# Substitutions in a minibinder against a DUF2441 domain-containing protein

The target was a DUF2441 domain-containing protein from Enterobacteriaceae.

Target sequence: MAIYYTLDRSAQCESDQIFTYEMIAPNDWLRNDDGTLMGFAVSRHGKQYLNGSLHNNPNSNNVAIEFIFELIRRQHFPDKTTRFCCMFAAETLEGAQAFRATTQWNRPYKIFSIEHNGPIHRGDMNLLSSSGNMFEVERRAMAYWCGETYEMYPGYQPYWEILIPLPVRMGKIVQNIA

Starting minibinder: RDADEFLILFALFAKLFDDFDDDFSDESRAQFKIYFKLFDDLFDNFSKYSDSSEFDSVRRIWERFRRRMFRRLR

This is the structural model for those sequences.
């Protein structure tokens, strides 16, 4: 049994709330012959990214990077959970606090503990936030899914995130900033 | 859920393809062709092992997208 910490940017989540798959139908390209959109199941983050506008947010990962990382995962690490079907967490309270973008520093938020027994993925999220040519992005994706990192430039610091497979039960509130 | 994971990849790639109109450099085109080829090979490999009617729909949608993308990337 391990304890992780997750950021609730909405400040609206509650202890013991269960997060599971949500059905989305995000794109005109994914249209059945009868004209209806094809639906599929993702996490809350996956819904915000694929069905909402989070993919256009400058504080979010570029779509090309997310595509390459998911492609590499599917090709070489199919047993790892996709970033679009998980809850993101940190190993420490401070790590979860640091998930907030600077534009969010004055906004309400909560941080919950999560008790989890089972597989997780620990990856360096700064590998997604770094720019580079496509070969460098592929190398970073391999490292991310291996749970490894490397010093891309002097002074590089990894930032470890935890991908917890769904479903996830929220634990206790460990920080609540109104 | 293999079909949902391919649809996640497809949704991501479709967003990339929609944004592609703003950059038709030879370099960008070559890069998208490489990733399209990799995704297409992954899909073909997966589709050989699925007989579900749900996957038949995914197959049809993918083939429609392929034809449109080949036309665009000519």
């Amino acid at each position: 049994m391990a304890i992780y910490y997750t950021l609730d940017r909405s400040a609206q989540c509650e202890s013991d709330q269960i997060f599971t798959y949500e059905m989305i139908a995000p794109n005109d390209w994914l249209r059945n012959d009868d004209g209806t959109l094809m639906g599929f199941a993702v996490s809350r983050h996956g819904k915000q990214y694929l069905n909402g506008s989070l993919h256009n947010n400058p504080n979010s990962n570029n779509v090309a990077i997310e595509f390459i990382f998911e492609l590499i995962r599917r090709q070489h690490f199919p047993d790892k959970t996709t970033r679009f079907c998980c809850m993101f967490a940190a190993e420490t309270l401070e790590g979860a606090q640091a998930f907030r973008a600077t534009t969010q520093w004055n906004r309400p938020y909560k941080i919950f503990s999560i008790e989890h027994n089972g597989p997780i993925h620990r990856g360096d999220m700064n590998l997604l936030s770094s720019s580079g040519n496509m070969f460098e992005v592929e190398r970073r994706a391999m490292a991310y899914w291996c749970g490894e990192t490397y010093e891309m430039y002097p002074g590089y610091q990894p930032y470890w995130e935890i991908l917890i497979p769904l479903p996830v039960r929220m634990g206790k509130i460990v920080q609540n900033i109104a | 859920r293999d079909a949902d994971e391919f649809l996640i990849l497809f949704a991501l790639f479709a967003k990339l393809f929609d944004d592609f109109d703003d950059d038709f450099s030879d370099e960008s085109r070559a890069q998208f062709k490489i990733y399209f080829k990799l995704f297409d090979d992954l899909f073909d490999n997966f589709s050989k092992y699925s007989d579900s009617s749900e996957f038949d729909s995914v197959r049809r949608i993918w083939e429609r997208f392929r034809r449109r993308m080949f036309r665009r990337l000519r």

Nothing was measured in the laboratory: all structures and effects on binding were computed.

1. For the Tyr35 to Phe mutant, predicted affinity fell relative to the starting design, which remained the parent (the best design so far). In binder helix 2, Tyr35 lay against target Ile68 and Met134. Phe kept these contacts and added Ala64, but binder Asp18 lost its hydrogen bond to target Trp29. The local packing did not explain the decline.

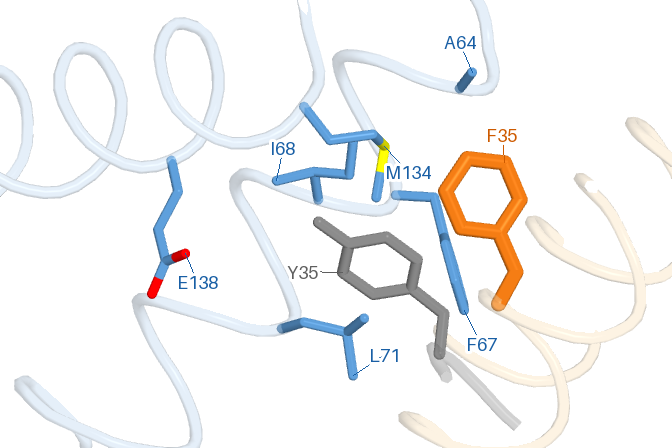
Binder Tyr35 to Phe, with the old side chain gray, the new one orange, and target residues, including Ala64, Ile68 and Met134, blue. Only one of the repeated predictions is pictured each time, with dashes for its possible hydrogen bonds; the discussion ignores those that don't recur across predictions.

2. What Asp4 to Asn and Phe6 to Leu did was leave predicted binding about as it was, so the parent stayed. In helix 1, position 4 traded contact with target Phe40 for packing and a backbone hydrogen bond at Ala41, while position 6 lost its hold on target Arg74. A gain and a loss may have cancelled.

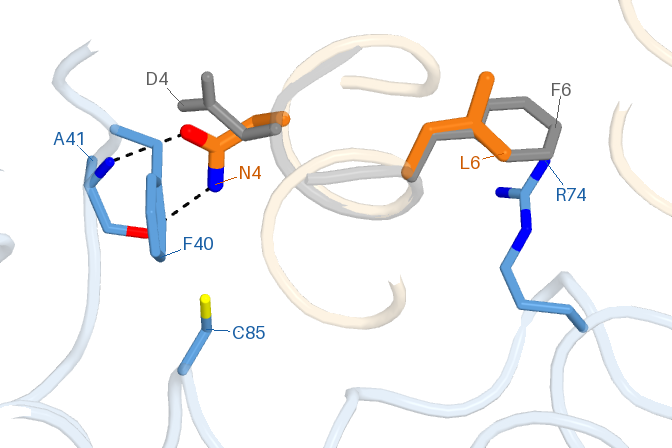
Asp4 to Asn and Phe6 to Leu, near target Phe40, Ala41 and Arg74.

3. When introduced together, Leu7 to Gly and Ser57 to Gln impaired modelled binding and were dropped. Leu7 in helix 1 had rested on target Met38 and Phe40, which glycine hardly reached, while Gln57 in helix 3 gained a hydrogen bond to target Asn32. Glycine removes hydrophobic surface and tends to destabilize helices, but this mutant alone could not assign the loss.

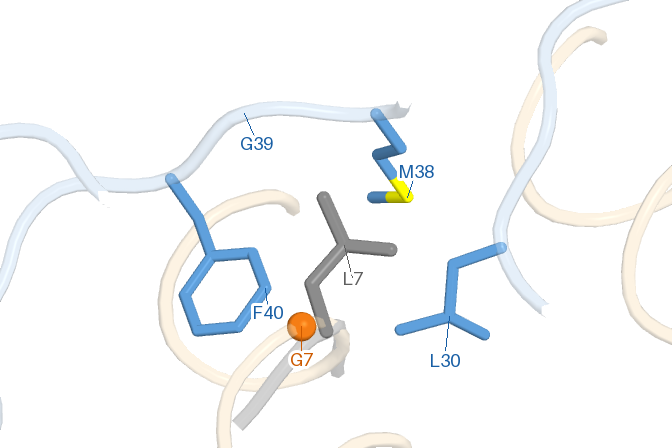
Leu7 to Gly, beside target Met38 and Phe40.

4. Relative to the parent, Gln31 to Phe with Arg64 to Glu was predicted to bind far worse. Gln31 in helix 2 had no lasting target contact, whereas Arg64 in helix 3 formed a salt bridge with target Asp33 and a hydrogen bond to the target's Arg31 backbone. The mutant could not be placed reliably, so repulsion between Glu64 and Asp33 was only a plausible explanation.

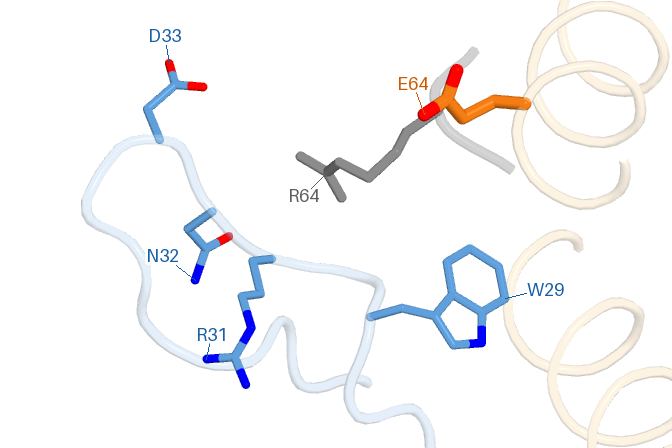
Arg64 to Glu, near target Arg31 and Asp33.

5. Phe10 to Val with Ile61 to Val left computed binding essentially unchanged and was not kept. Val10 in helix 1 still met target Leu30, and Val61 in helix 3 retained target Leu30 and Met38 while losing Arg31. Smaller hydrophobic side chains apparently sufficed on this patch.

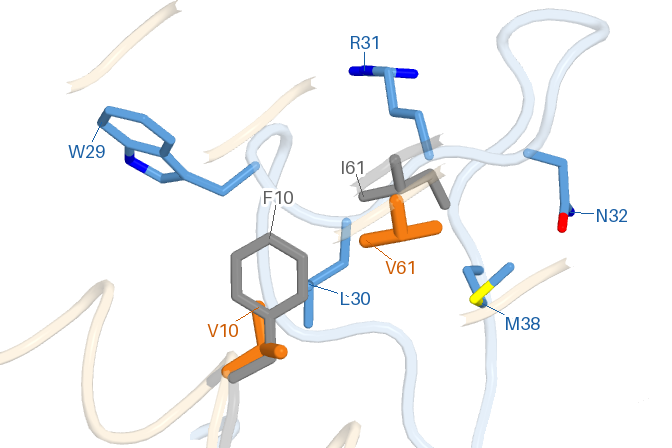
Phe10 to Val and Ile61 to Val, around target Leu30, Arg31 and Met38.

6. For the mutant combining Ala11 to Lys and Ser57 to Trp, predicted affinity fell sharply. Ala11 in helix 1 had touched target Leu50, and Ser57 only grazed target Asn32 and Met38. No dependable arrangement of the complex emerged. A charge in hydrophobic surroundings, the bulk of tryptophan, or both could have been responsible.

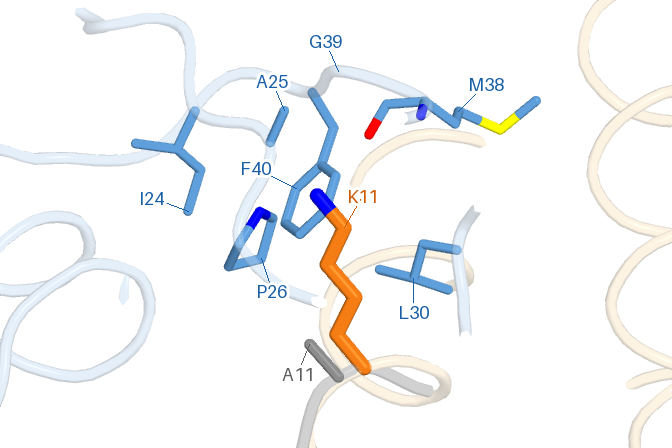
Ala11 to Lys, laid onto the parent's pose, among target Pro26, Leu30, Met38 and Phe40.

7. What Leu38 to Asp did was greatly reduce expected binding. Leu38 in helix 2 had leaned on target Leu71, and the mutant's position on the target was uncertain. Burying a carboxylate is costly, so aspartate probably disrupted this nonpolar contact or the binder's own fold.

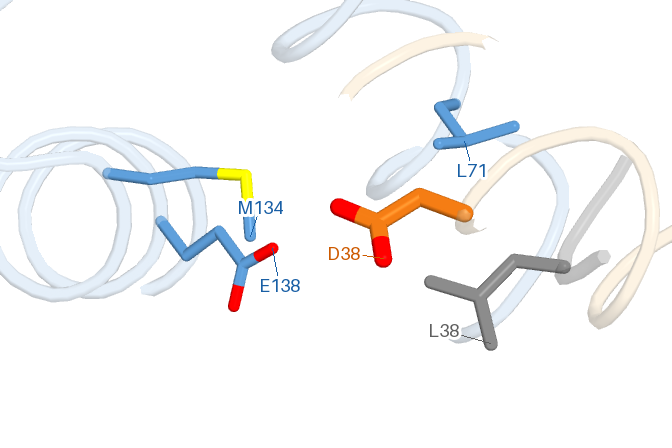
Leu38 to Asp, near target Leu71, Met134 and Glu138.

8. When introduced alone, Ser57 to Gln had no appreciable effect on predicted binding and was not retained. Glutamine settled against target Met38, which serine had only brushed. This neutral result pointed to Leu7 to Gly as the likely source of the loss in mutant 3.

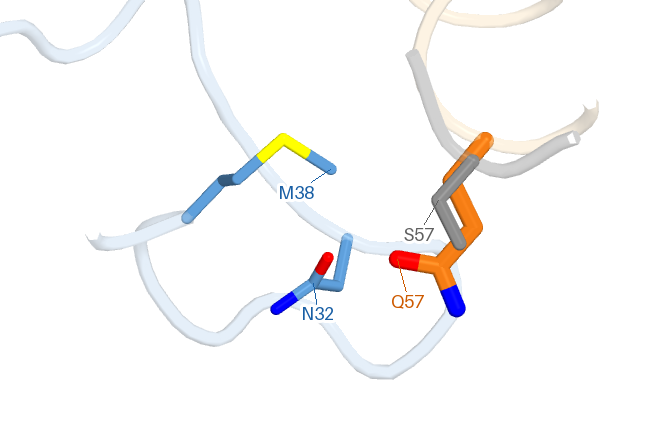
Ser57 to Gln, beside target Asn32 and Met38.

9. Compared with the parent, Glu5 to Arg with Val58 to Thr was expected to bind much worse. Glu5 in helix 1 had formed salt bridges with target Arg73 and Arg74, and Val58 in helix 3 had contacted target Met38. The new contacts could not be trusted. Charge reversal beside the arginines seemed the likelier cause, though the more polar threonine may have contributed.

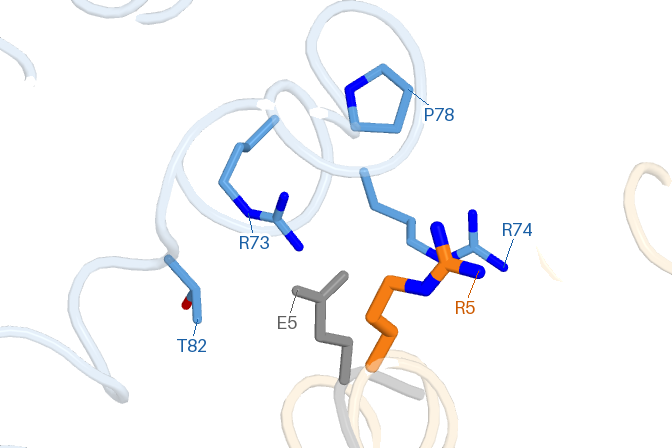
Glu5 to Arg, near target Arg73 and Arg74.

10. Phe13 to Leu with Asp18 to Gln strengthened predicted binding, and this mutant became the parent. In helix 1, Leu13 preserved the contact with target Phe67, while Gln18 gave up aspartate's hydrogen bond to target Trp29. Elsewhere, binder Met69 reached that tryptophan, and binder Glu5 came near the like-charged target Glu70. These mixed changes did not clearly explain the gain, and neither substitution could be credited alone.

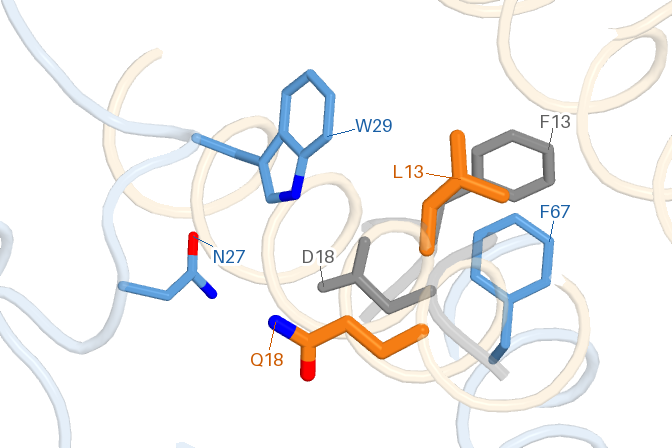
Phe13 to Leu and Asp18 to Gln, with target Asn27, Trp29 and Phe67.

11. For Phe17 to Gly with Glu54 to Phe, computed affinity dropped far below the new parent's. Phe17 in helix 1 had lain against target Trp29, while Glu54 in helix 3 made no consistent target contact. The mutant had no well-defined placement. Losing aromatic packing and loosening the helix were plausible causes, although Phe54 could not be excluded.

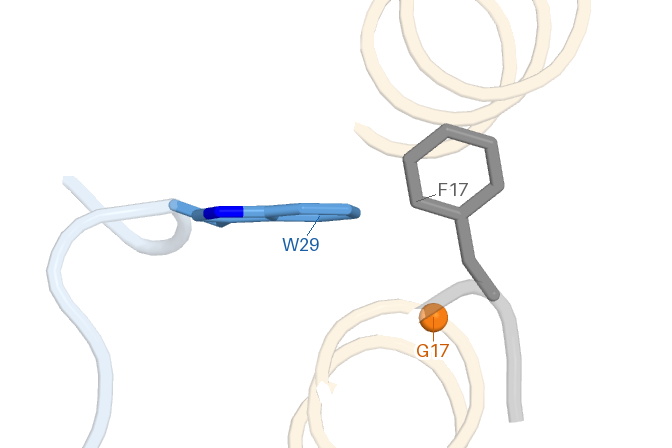
Phe17 to Gly, beside target Trp29.

12. What Asp4 to Asn and Ala11 to Ile did was boost predicted binding, and both were carried forward. In the parent, Ala11 only skimmed target Pro26, Leu30, Phe40 and Leu50, whereas isoleucine nestled against them all. Asn4 kept the Phe40 contact and the hydrogen bond to the target's Ala41 backbone that Asp4 by then made, and added packing on Ala41. Binder Arg1 gained hydrogen bonds to the backbone of target Pro78 and Lys80, though it also approached the positive Arg73. Filling a hydrophobic hollow was an attractive explanation, but Ile11 was never tested separately.

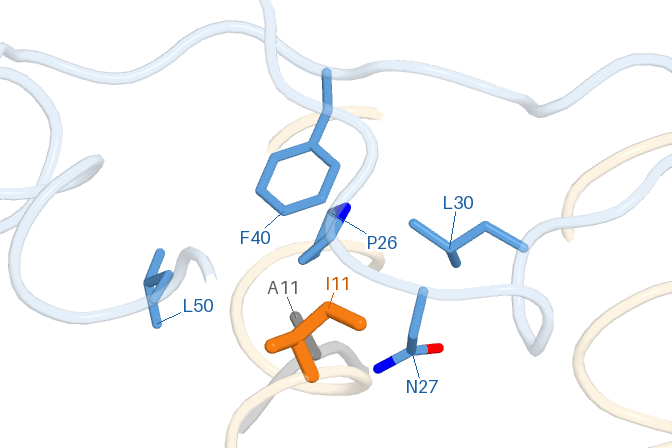
Ala11 to Ile, among target Pro26, Leu30, Phe40 and Leu50.

13. When introduced into this parent, Leu12 to Trp severely impaired modelled binding. Leu12 in helix 1 sat among target Tyr49, Leu50, Glu66, Phe67 and Phe84. Tryptophan also reached Leu54 and Val63, but binder Asn4, Phe6 and Ile8 lost contact with target Phe40, Arg74 and Leu50, respectively. The large ring probably overfilled the pocket and displaced the start of the helix.

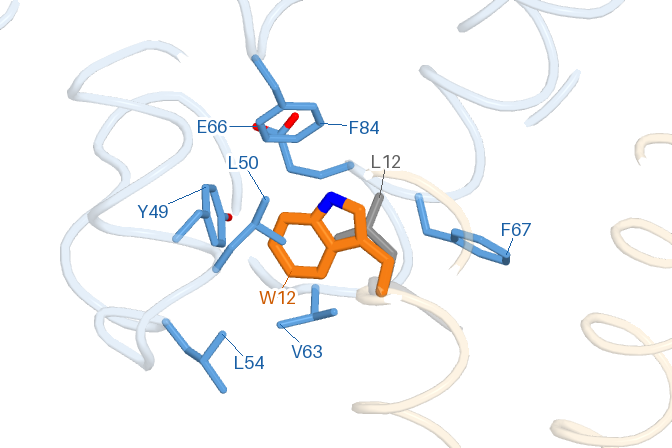
Leu12 to Trp, among target Tyr49, Leu50, Leu54, Val63, Phe67 and Phe84.

14. Relative to the parent, Phe65 to Gln was predicted to bind better, and it became the new parent. Phe65 in helix 3 had rested against target Trp29. Glutamine kept that contact and added a hydrogen bond to the tryptophan's backbone, which a phenyl ring cannot supply. Binder Gln18 also gained a hydrogen bond to target His55. These polar contacts probably underlay the gain.

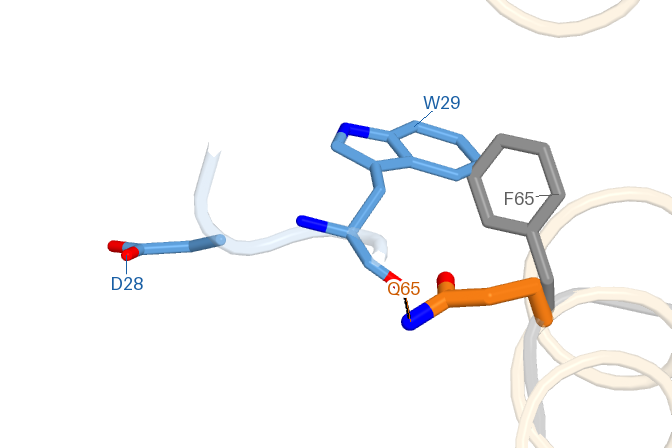
Phe65 to Gln, beside target Asp28 and Trp29.

15. Lys15 to Val greatly weakened predicted binding. Lys15 in helix 1 had stretched across target Leu50, Leu54 and Val63, presumably using the long hydrocarbon part of its side chain. The mutant gave no trustworthy complex. Valine is short and branches near the backbone, so it may have lacked reach and suited the helix poorly.

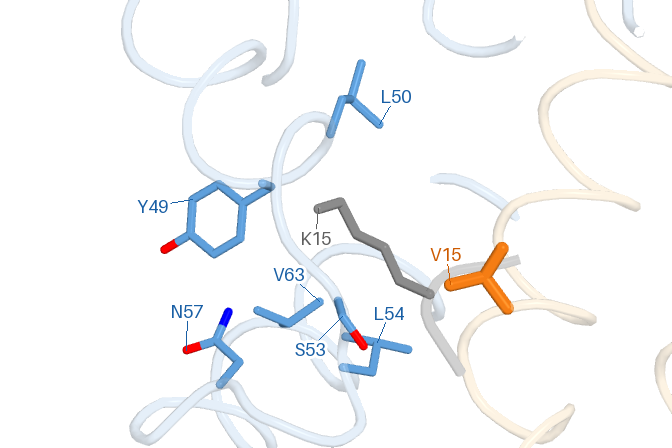
Lys15 to Val, near target Leu50, Leu54 and Val63.

16. For Ala14 to Val with Val58 to Leu, expected affinity fell steeply. Position 14 in helix 1 kept target Trp29 but lost Leu54, and Leu58 scarcely met target Met38, where valine had packed. Binder Lys15 also slipped off target Leu54 and Val63. Extra bulk at either site may have shifted the binder.

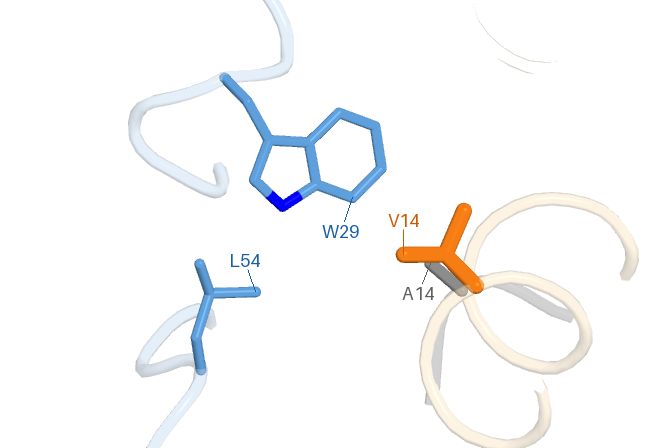
Ala14 to Val, with target Trp29 and Leu54.

17. What Lys15 to Val and Asn45 to Arg did was cut predicted binding drastically, so the parent stayed. Val15 touched target Leu54 and Val63 but no longer Leu50, and binder Leu12 and Ala14 lost target Tyr49 and Leu54, respectively. In helix 2, Arg45 only grazed target Gln75, where asparagine had made no stable contact. As in mutant 15, valine seemed a poor replacement for this lysine.

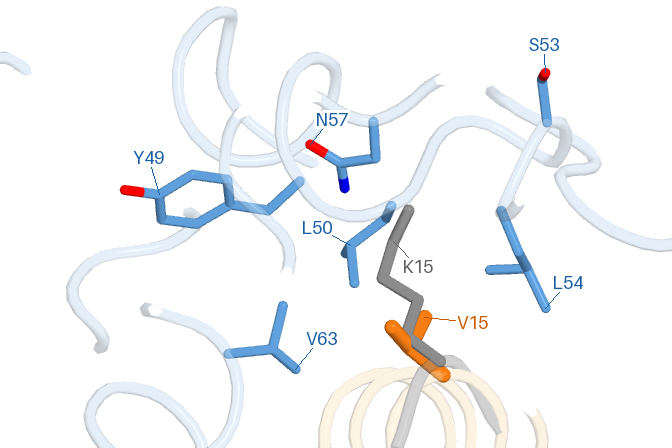
Lys15 to Val, with target Tyr49, Leu50, Leu54 and Val63.

The best design was mutant 14, which carried Asp4 to Asn, Ala11 to Ile, Phe13 to Leu, Asp18 to Gln and Phe65 to Gln. It was predicted to bind far better than the starting design, and its interface was modelled with confidence.

Final sequence: RDANEFLILFILLAKLFQDFDDDFSDESRAQFKIYFKLFDDLFDNFSKYSDSSEFDSVRRIWERQRRRMFRRLR

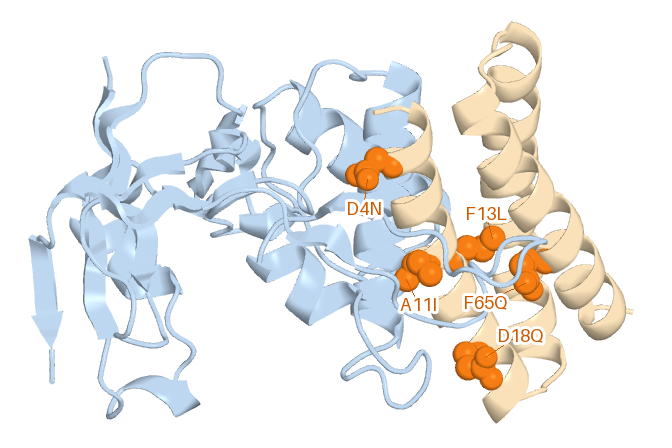
The final complex, with the target pale blue, the binder pale orange, and side chains that differ from the start as orange spheres.

The predictions favored a largely hydrophobic face on binder helix 1. Leu7 and Ile8 lay on target Phe40, Ile11 reached target Pro26, Leu30 and Leu50, and leucines 9, 12, 13 and 16 surrounded target Phe67. Further along, the favored design kept a small Ala14, a long Lys15 and an aromatic Phe17. Helix 2 fared better with Tyr35 than Phe, and with Leu38 than Asp, while positions 10 and 61 tolerated valine.

Around this core, the predictions favored complementary polar groups: binder Glu5 facing target Arg73 and Arg74, binder Arg64 facing target Asp33, and binder Gln65 reaching the backbone of target Trp29. The clearest things to avoid were tryptophan at binder position 12, valine at 15 and aspartate at 38. Glycine at 7 or 17, charge reversal at 5 or 64, lysine at 11 and added bulk at 14 or 58 also looked unfavorable, although each was tried only alongside another substitution.